Researcher: What surface does the binder cover on this target, a DUF1320 domain-containing protein from Polyangiaceae? Here are the sequences.

Target: MSCYVTIEDVRDLGTLPEEDIDQLEAQYPGITLRLATKISGQFDARLIKRYAAPFQEPYPDSLVDNVARVVAYRLTLKRGFNPSSEQDQLIKEEKDEALAWLKEAADSEKGLIELPRRQETPGGSSAIDKGGPFGYSEANPYLWTDAQAREPRYGE

Starting minibinder: QRIRDMSREELLRDFYRIRAILRDYKDSPEYREALRKYGSENAMYLYKQDLIDRLMELGIPVDDQ

Co-folded model of the target and the binder:
Amino acid sequence: MSCYVTIEDVRDLGTLPEEDIDQLEAQYPGITLRLATKISGQFDARLIKRYAAPFQEPYPDSLVDNVARVVAYRLTLKRGFNPSSEQDQLIKEEKDEALAWLKEAADSEKGLIELPRRQETPGGSSAIDKGGPFGYSEANPYLWTDAQAREPRYGE
Amino acid sequence: QRIRDMSREELLRDFYRIRAILRDYKDSPEYREALRKYGSENAMYLYKQDLIDRLMELGIPVDDQ
């Protein structure tokens, strides 16, 4: 289970006030860690096909910052998002930028060079994509979490 | 209806509907009806985020903008 940010990383963004973070932690003990873990896992799910996710320490600064921005937004929703607040709008904009970064990393033609790439096996095949005649299995793109260990008799 | 019981089609339909209401229809009858249903604009943002999280569990990323 990956966790790329600490509560200090969220505090260091300087957007969500430390008093609000402290009040949320008092009301919901451990909420920042739970959100950090959840959001890190969501980033991993988007990055695992192209990059060496889960990543090893030290984490790229861009990964830490962008996960922290999403965590700050999730905390802001839990506190109560105020659309008339310029500060809350900034937090939302930073979350949108973080998700745009993630989409560029995962989906753009070249991706991002600061993220470590998953190494390809020489010879170009893996058990997930191409097995021998009896070890064959297919990943279902709509069931992304279950294809990796399927027996050959699974027909999708 | 609980989010855990919703089909993929229902999840996507509600996500695009609530996103449109929050982004495009803040002075509309649809927005006022949503306020009655969810209780507040903050509750609508929370519901949208819960839909996104569930869709991600099912492997269906969506654009939140």

Modeller: It covers a mostly helical surface rich in lysine and arginine, with an exposed leucine and phenylalanine toward one end. The binder's third helix runs from target Phe81 and Leu77 past Arg74, Lys38 and Gln42 to Arg46, and its tail reaches Lys95 and Lys103. All structures and outcomes here are computed predictions, with no experimental measurements behind them.

Researcher: What does Y45W do to the starting design?

Modeller: It is predicted to be very harmful. Binder Tyr45, in the third helix, rests against target Leu77, Phe81 and Lys92. With tryptophan there is no reliable placement of the binder, so the new contacts are unknown. The larger double ring may simply not fit among those residues.

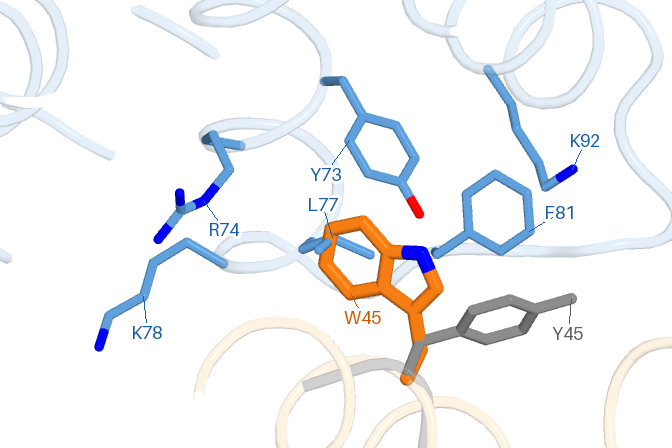
Y45W on the earlier pose near target Leu77, Phe81 and Lys92, with the old side chain gray, the new one orange and target residues blue. Each close-up shows one of several predicted models, with close polar atoms joined by dashes; a bond that most other predictions lack is treated as absent in the text.

Researcher: And Y45I, at the same position?

Modeller: The modelled interaction gets weaker. Isoleucine still touches target Leu77 but no longer reaches Phe81 or Lys92. Taken with tryptophan, this suggests that being hydrophobic is not enough: the site seems to suit the length and flat shape of tyrosine.

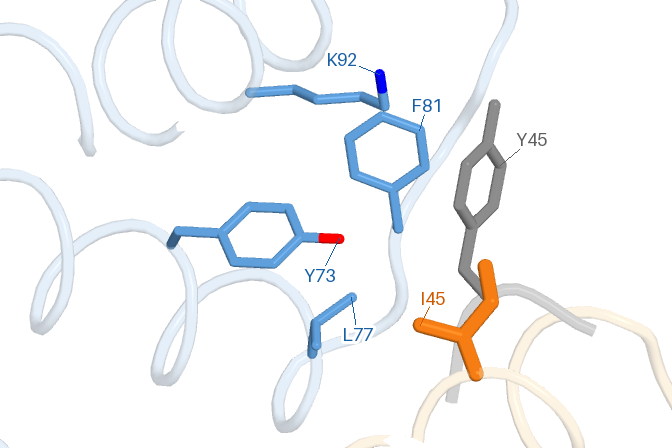
Y45I with target Tyr73, Leu77, Phe81 and Lys92.

Researcher: How does D53Q compare with the start?

Modeller: It is expected to reduce affinity sharply. Binder Asp53, further along the third helix, forms salt bridges with target Lys38 and Arg74 and a hydrogen bond with Gln42. The variant has no dependable pose. Glutamine can still form hydrogen bonds, but it is longer and neutral, so the likely cost is losing a compact negative charge between two positive ones.

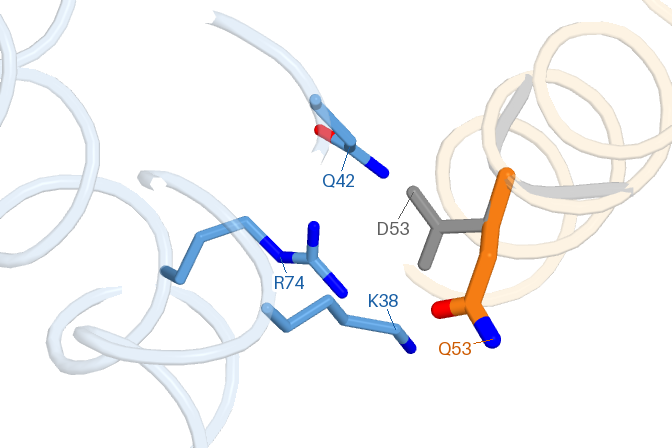
D53Q on the earlier pose, with target Lys38, Gln42 and Arg74.

Researcher: What about R8Y+D53P+L58I?

Modeller: That combination is predicted to destabilize the complex severely, leaving its arrangement uncertain. Binder Arg8 in the first helix and Leu58 in the third have no consistent target contact to lose. Proline at 53 removes the charge that pairs with target Lys38 and Arg74, and it tends to disrupt helices. It is the natural suspect, although this variant cannot separate the three mutations.

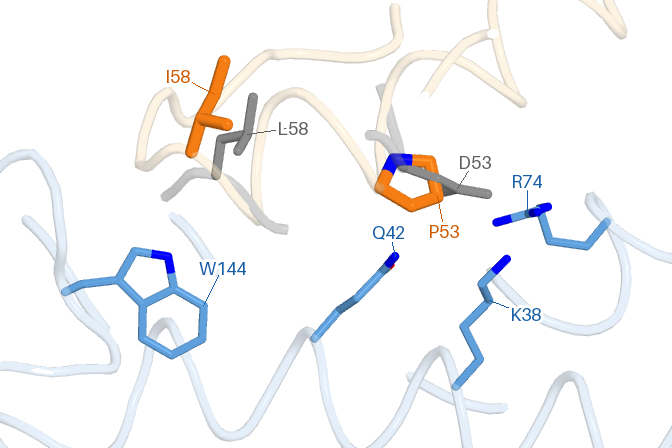
D53P and L58I on the earlier pose, with target Lys38, Gln42, Arg74 and Trp144.

Researcher: What happens with M56Y?

Modeller: The modelled interaction gets stronger, and this variant becomes the current lead. Binder Met56, late in the third helix, lies against target Gln42 and Arg46. Tyrosine keeps both and adds Ala45, plausibly because a broad, rigid ring covers this patch better than a flexible chain.

The binder also shifts. Its Asn42 gains a hydrogen bond to the backbone of target Leu77, its Gln49 gains one to Arg74, and its Asp63 pairs with Arg46. Binder Asp64 leaves the like-charged target Asp96, while the contacts of binder Tyr45 with Phe81 and binder Gln49 with Leu77 are lost. The benefit may therefore be spread along the interface.

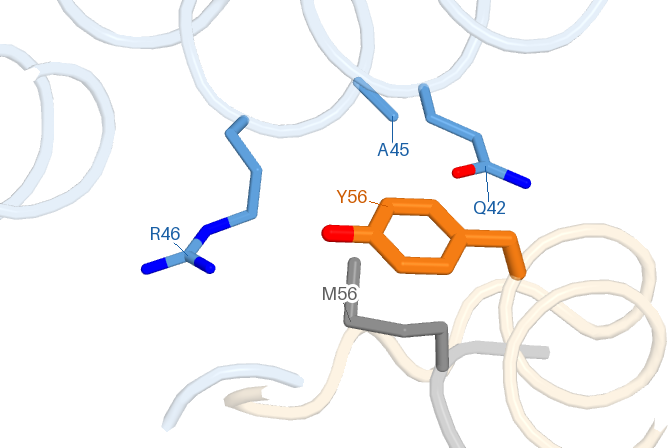
M56Y with target Gln42, Ala45 and Arg46.

Researcher: With Tyr56 in place, what does N42M+P61G+D63E do?

Modeller: This variant is expected to be a much weaker binder. In the current lead, binder Asn42 hydrogen-bonds to the backbone of target Leu77 and Phe81. In the binder's tail, Pro61 touches target Arg46 and Trp144, and Asp63 pairs with Arg46 and Lys103. No trustworthy pose emerges after the mutations. Methionine lacks asparagine's polar amide, glycine loosens the tail and glutamate moves the charge outward, so any of them could contribute.

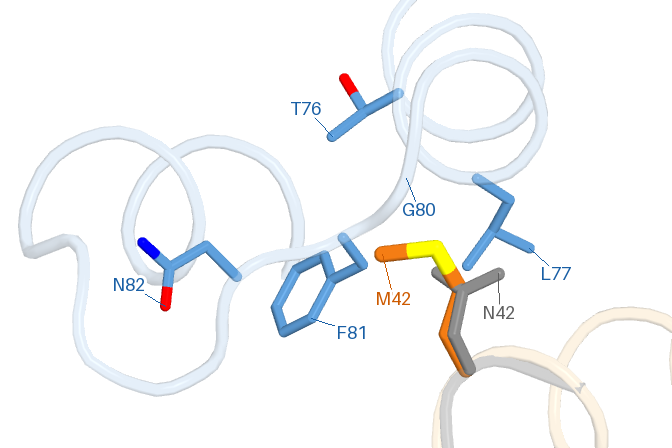
N42M on the earlier pose, with target Leu77, Gly80 and Phe81.

Researcher: How does Y56R fare?

Modeller: It is predicted to be strongly harmful. It removes the ring lying on target Gln42, Ala45 and Arg46, and the binder no longer has a well-defined position. Arginine would bring a positive charge beside target Arg46, so repulsion may add to the lost packing.

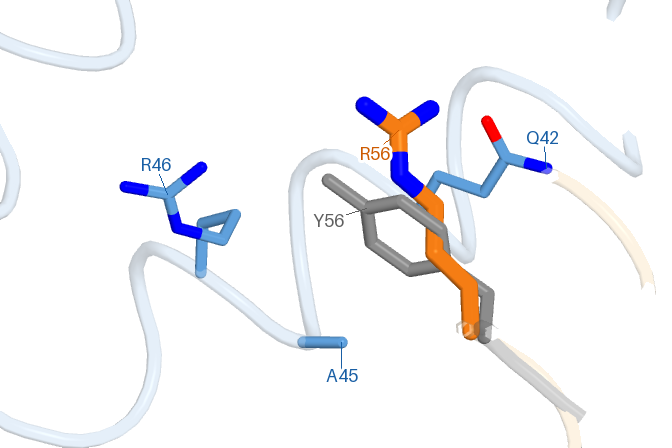
Y56R on the earlier pose, with target Gln42, Ala45 and Arg46.

Researcher: And N42E+D53R+P61D together?

Modeller: The modelled interaction gets far weaker, with no reliable pose to inspect. Glutamate at binder position 42 cannot normally donate a hydrogen bond to the target backbone, and aspartate at 61 replaces the proline ring that touches target Arg46 and Trp144. Arginine at 53 reverses the charge facing target Lys38 and Arg74. That reversal fits the result for D53Q, but its share of the damage is not isolated.

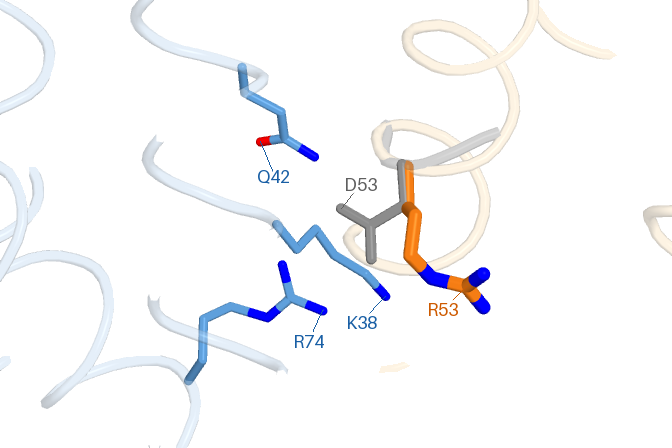
D53R on the earlier pose, with target Lys38, Gln42 and Arg74.

Researcher: What does D63S do on its own?

Modeller: It is predicted to be harmless but no improvement, so the current lead keeps Asp63. That tail residue has salt bridges to target Arg46 and Lys103, yet also sits near the negative Asp107. Serine makes no lasting contact, and the pose shifts. Perhaps attraction and repulsion roughly cancel, or salt bridges on a flexible tail are worth little.

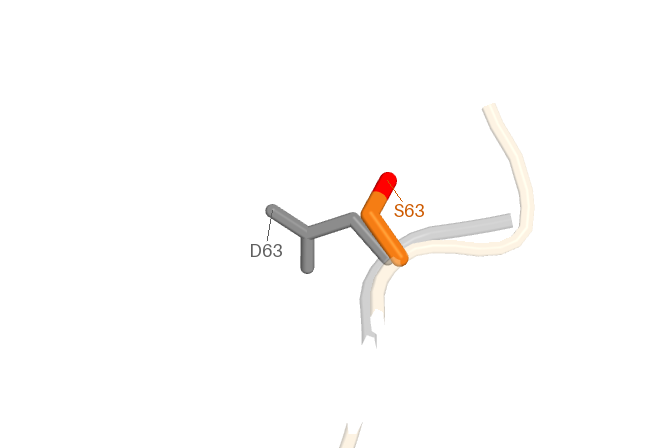
D63S, with the old binder laid onto the new pose and no target residue close enough to draw.

Researcher: What is the effect of Q49E?

Modeller: It is expected to enhance affinity, and the variant takes over as the current lead. Binder Gln49, one helical turn from Asp53, touches and hydrogen-bonds to target Arg74. Glutamate has nearly the same shape, keeps the packing and forms a salt bridge there. Arg74 now has two acidic partners, which probably explains the gain. As the pose adjusts, binder Tyr45 gains a hydrogen bond to target Lys92, and binder Asp63 loses its bridge to Arg46.

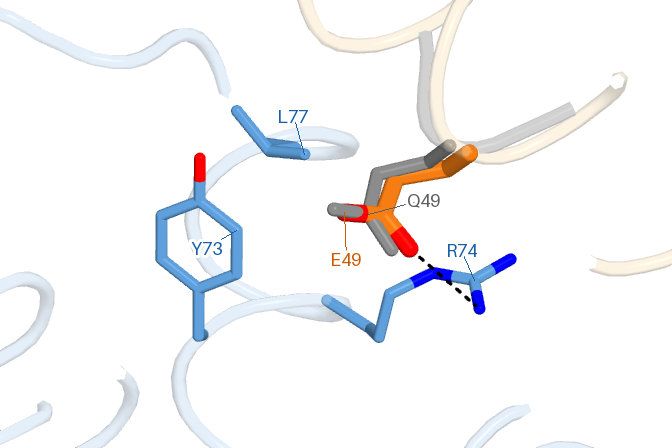
Q49E with target Tyr73, Arg74 and Leu77.

Researcher: Building on that, what about E41Q+N42T+L46I?

Modeller: These third-helix mutations are predicted to stabilize the complex, and all three join Tyr56 and Glu49 in the current lead. Binder residue 41 only grazes target Pro83, as glutamate or glutamine. Thr42 gives up asparagine's hydrogen bond to the backbone of target Leu77, but keeps the one to Phe81 and also packs against that residue. Ile46 rests on Leu77 as leucine does.

Elsewhere, binder Glu49 gains contact with target Tyr73, and binder Tyr45 loses its hydrogen bond to Lys92. Threonine's hydroxyl and methyl seem well matched to a site offering both backbone and a ring, but the credit belongs to the set.

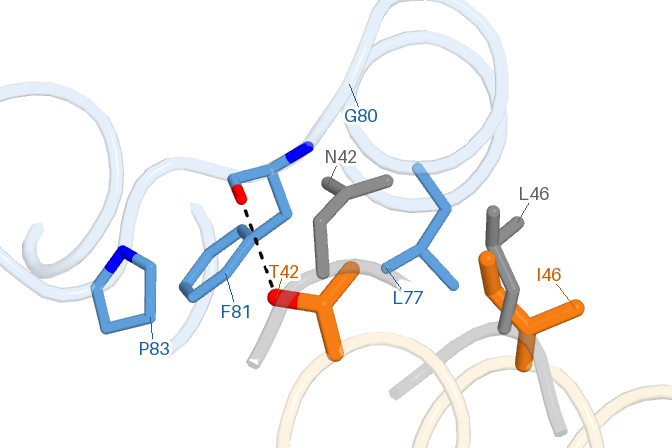
N42T and L46I with target Leu77, Gly80, Phe81 and Pro83.

Researcher: What does A20R do, in the binder's first helix?

Modeller: The predicted affinity is essentially unchanged, and Ala20 stays. The pose moves somewhat, but neither alanine nor arginine makes a persistent target contact, so the added charge appears to find no partner.

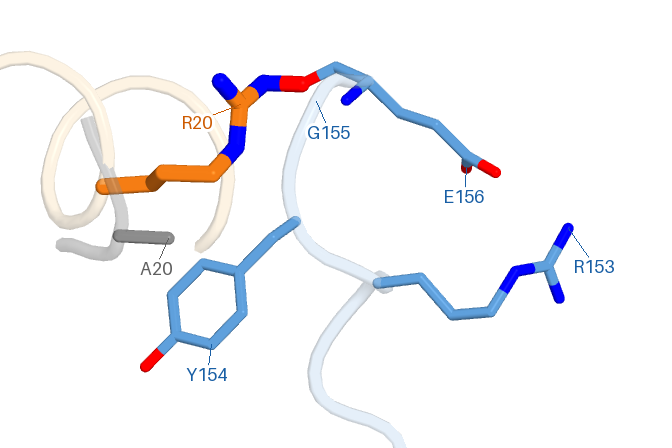
A20R with target Arg153, Tyr154, Gly155 and Glu156.

Researcher: And Y38F, in its second helix?

Modeller: This variant is expected to be a weaker binder. Binder Tyr38 has no stable contact with the target, whereas phenylalanine touches target Trp144 in a different pose. The contacts do not explain the loss. The missing hydroxyl might matter within the binder itself, but that is a guess.

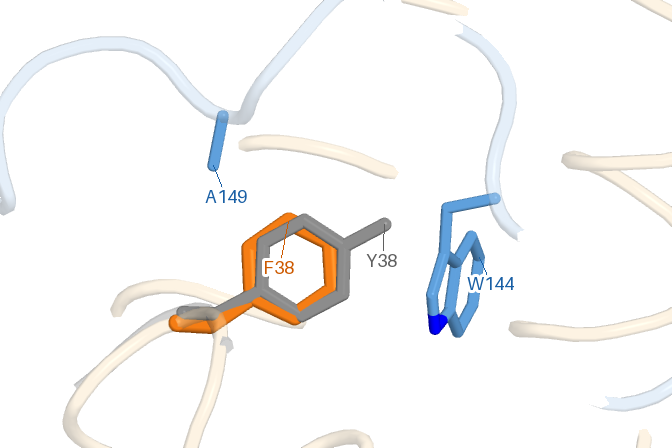
Y38F with target Trp144 and Ala149, the old binder laid onto the new pose.

Researcher: How does Y56T compare with the current lead?

Modeller: It is predicted to destabilize the complex greatly. Tyrosine spans target Gln42, Ala45 and Arg46, while threonine holds no consistent contact and the binder adopts another pose. Threonine is probably too short, despite retaining a hydroxyl. Together with methionine and arginine, it suggests that this position needs a large side chain without positive charge.

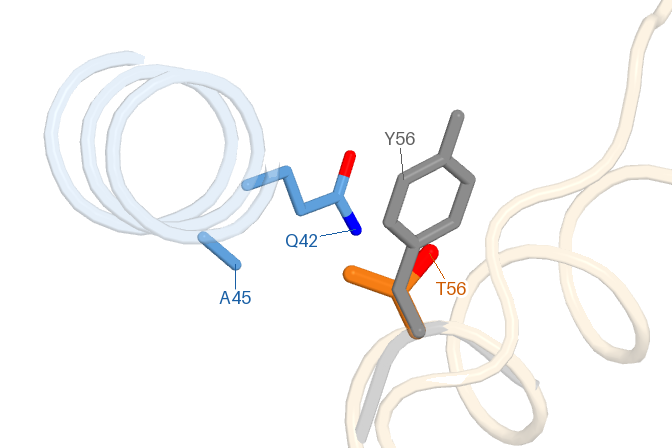
Y56T with target Gln42 and Ala45, the old binder laid onto the new pose.

Researcher: What comes of P61F?

Modeller: It is expected to reduce affinity. Phenylalanine touches target Ala45 and Arg46 just as binder Pro61 does, but the pose shifts and binder Tyr56 loses both of those residues. The new ring may be crowding out the tyrosine. Binder Asp64 gains a salt bridge to target Lys95 while approaching the like-charged Asp96, and binder Lys48 moves away from Lys95, but these changes evidently do not compensate.

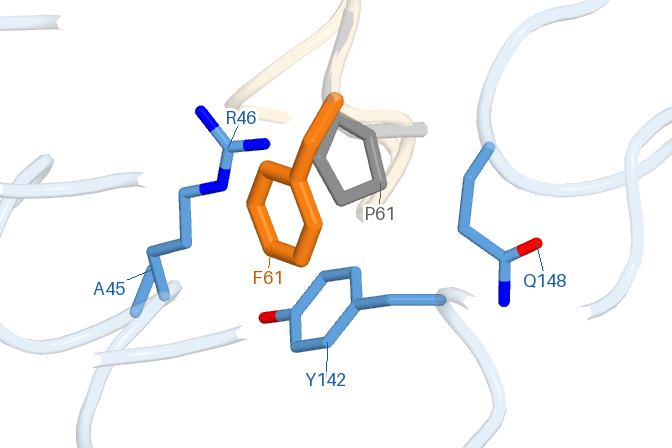
P61F with target Ala45, Arg46, Tyr142 and Gln148, the old binder laid onto the new pose.

Researcher: And R23K?

Modeller: It is predicted to be neutral, so Arg23 is kept. This position in the binder's first helix has no regular target contact with either side chain, and the mutation preserves its positive charge.

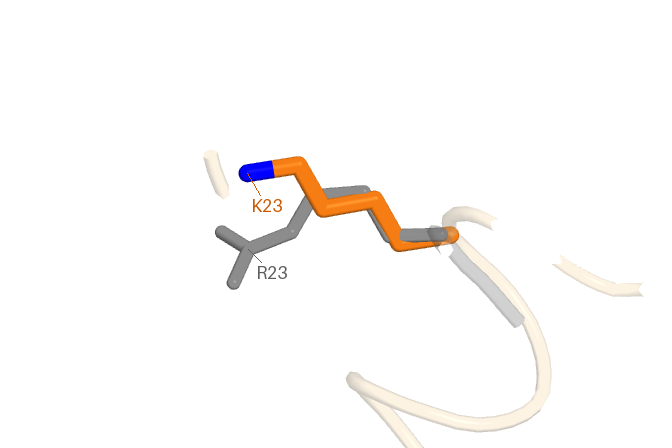
R23K, with no target residue close enough to draw.

Researcher: Which design comes out best overall?

Modeller: The one carrying E41Q+N42T+L46I+Q49E+M56Y. It is expected to be a much stronger binder than the start, and its interface is modelled with confidence.

Final sequence: QRIRDMSREELLRDFYRIRAILRDYKDSPEYREALRKYGSQTAMYIYKEDLIDRLYELGIPVDDQ

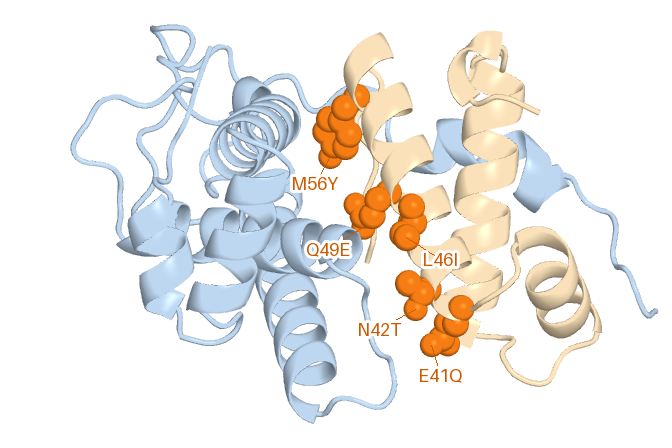
The final complex, with the target pale blue, the binder pale orange and side chains that differ from the start as orange spheres.

Researcher: So what does this target want from a binder?

Modeller: The predictions favor a helix with acidic residues in the middle and a tyrosine on either side. Binder Glu49 and Asp53 share target Arg74, and Asp53 also engages Lys38 and Gln42. Binder Tyr45 lies on target Phe81 and Lys92, and binder Tyr56 covers Gln42, Ala45 and Arg46. Binder Thr42 at target Phe81 and Ile46 at Leu77 are favored as part of a set with Gln41. In the tail, proline suits position 61, while the charge at 63 appears dispensable.

The predictions argue against removing the negative charge at binder position 53, replacing Tyr45 with a bulkier or branched residue, putting a short or positive side chain at 56, adding a large ring at 61, or swapping Tyr38 for phenylalanine.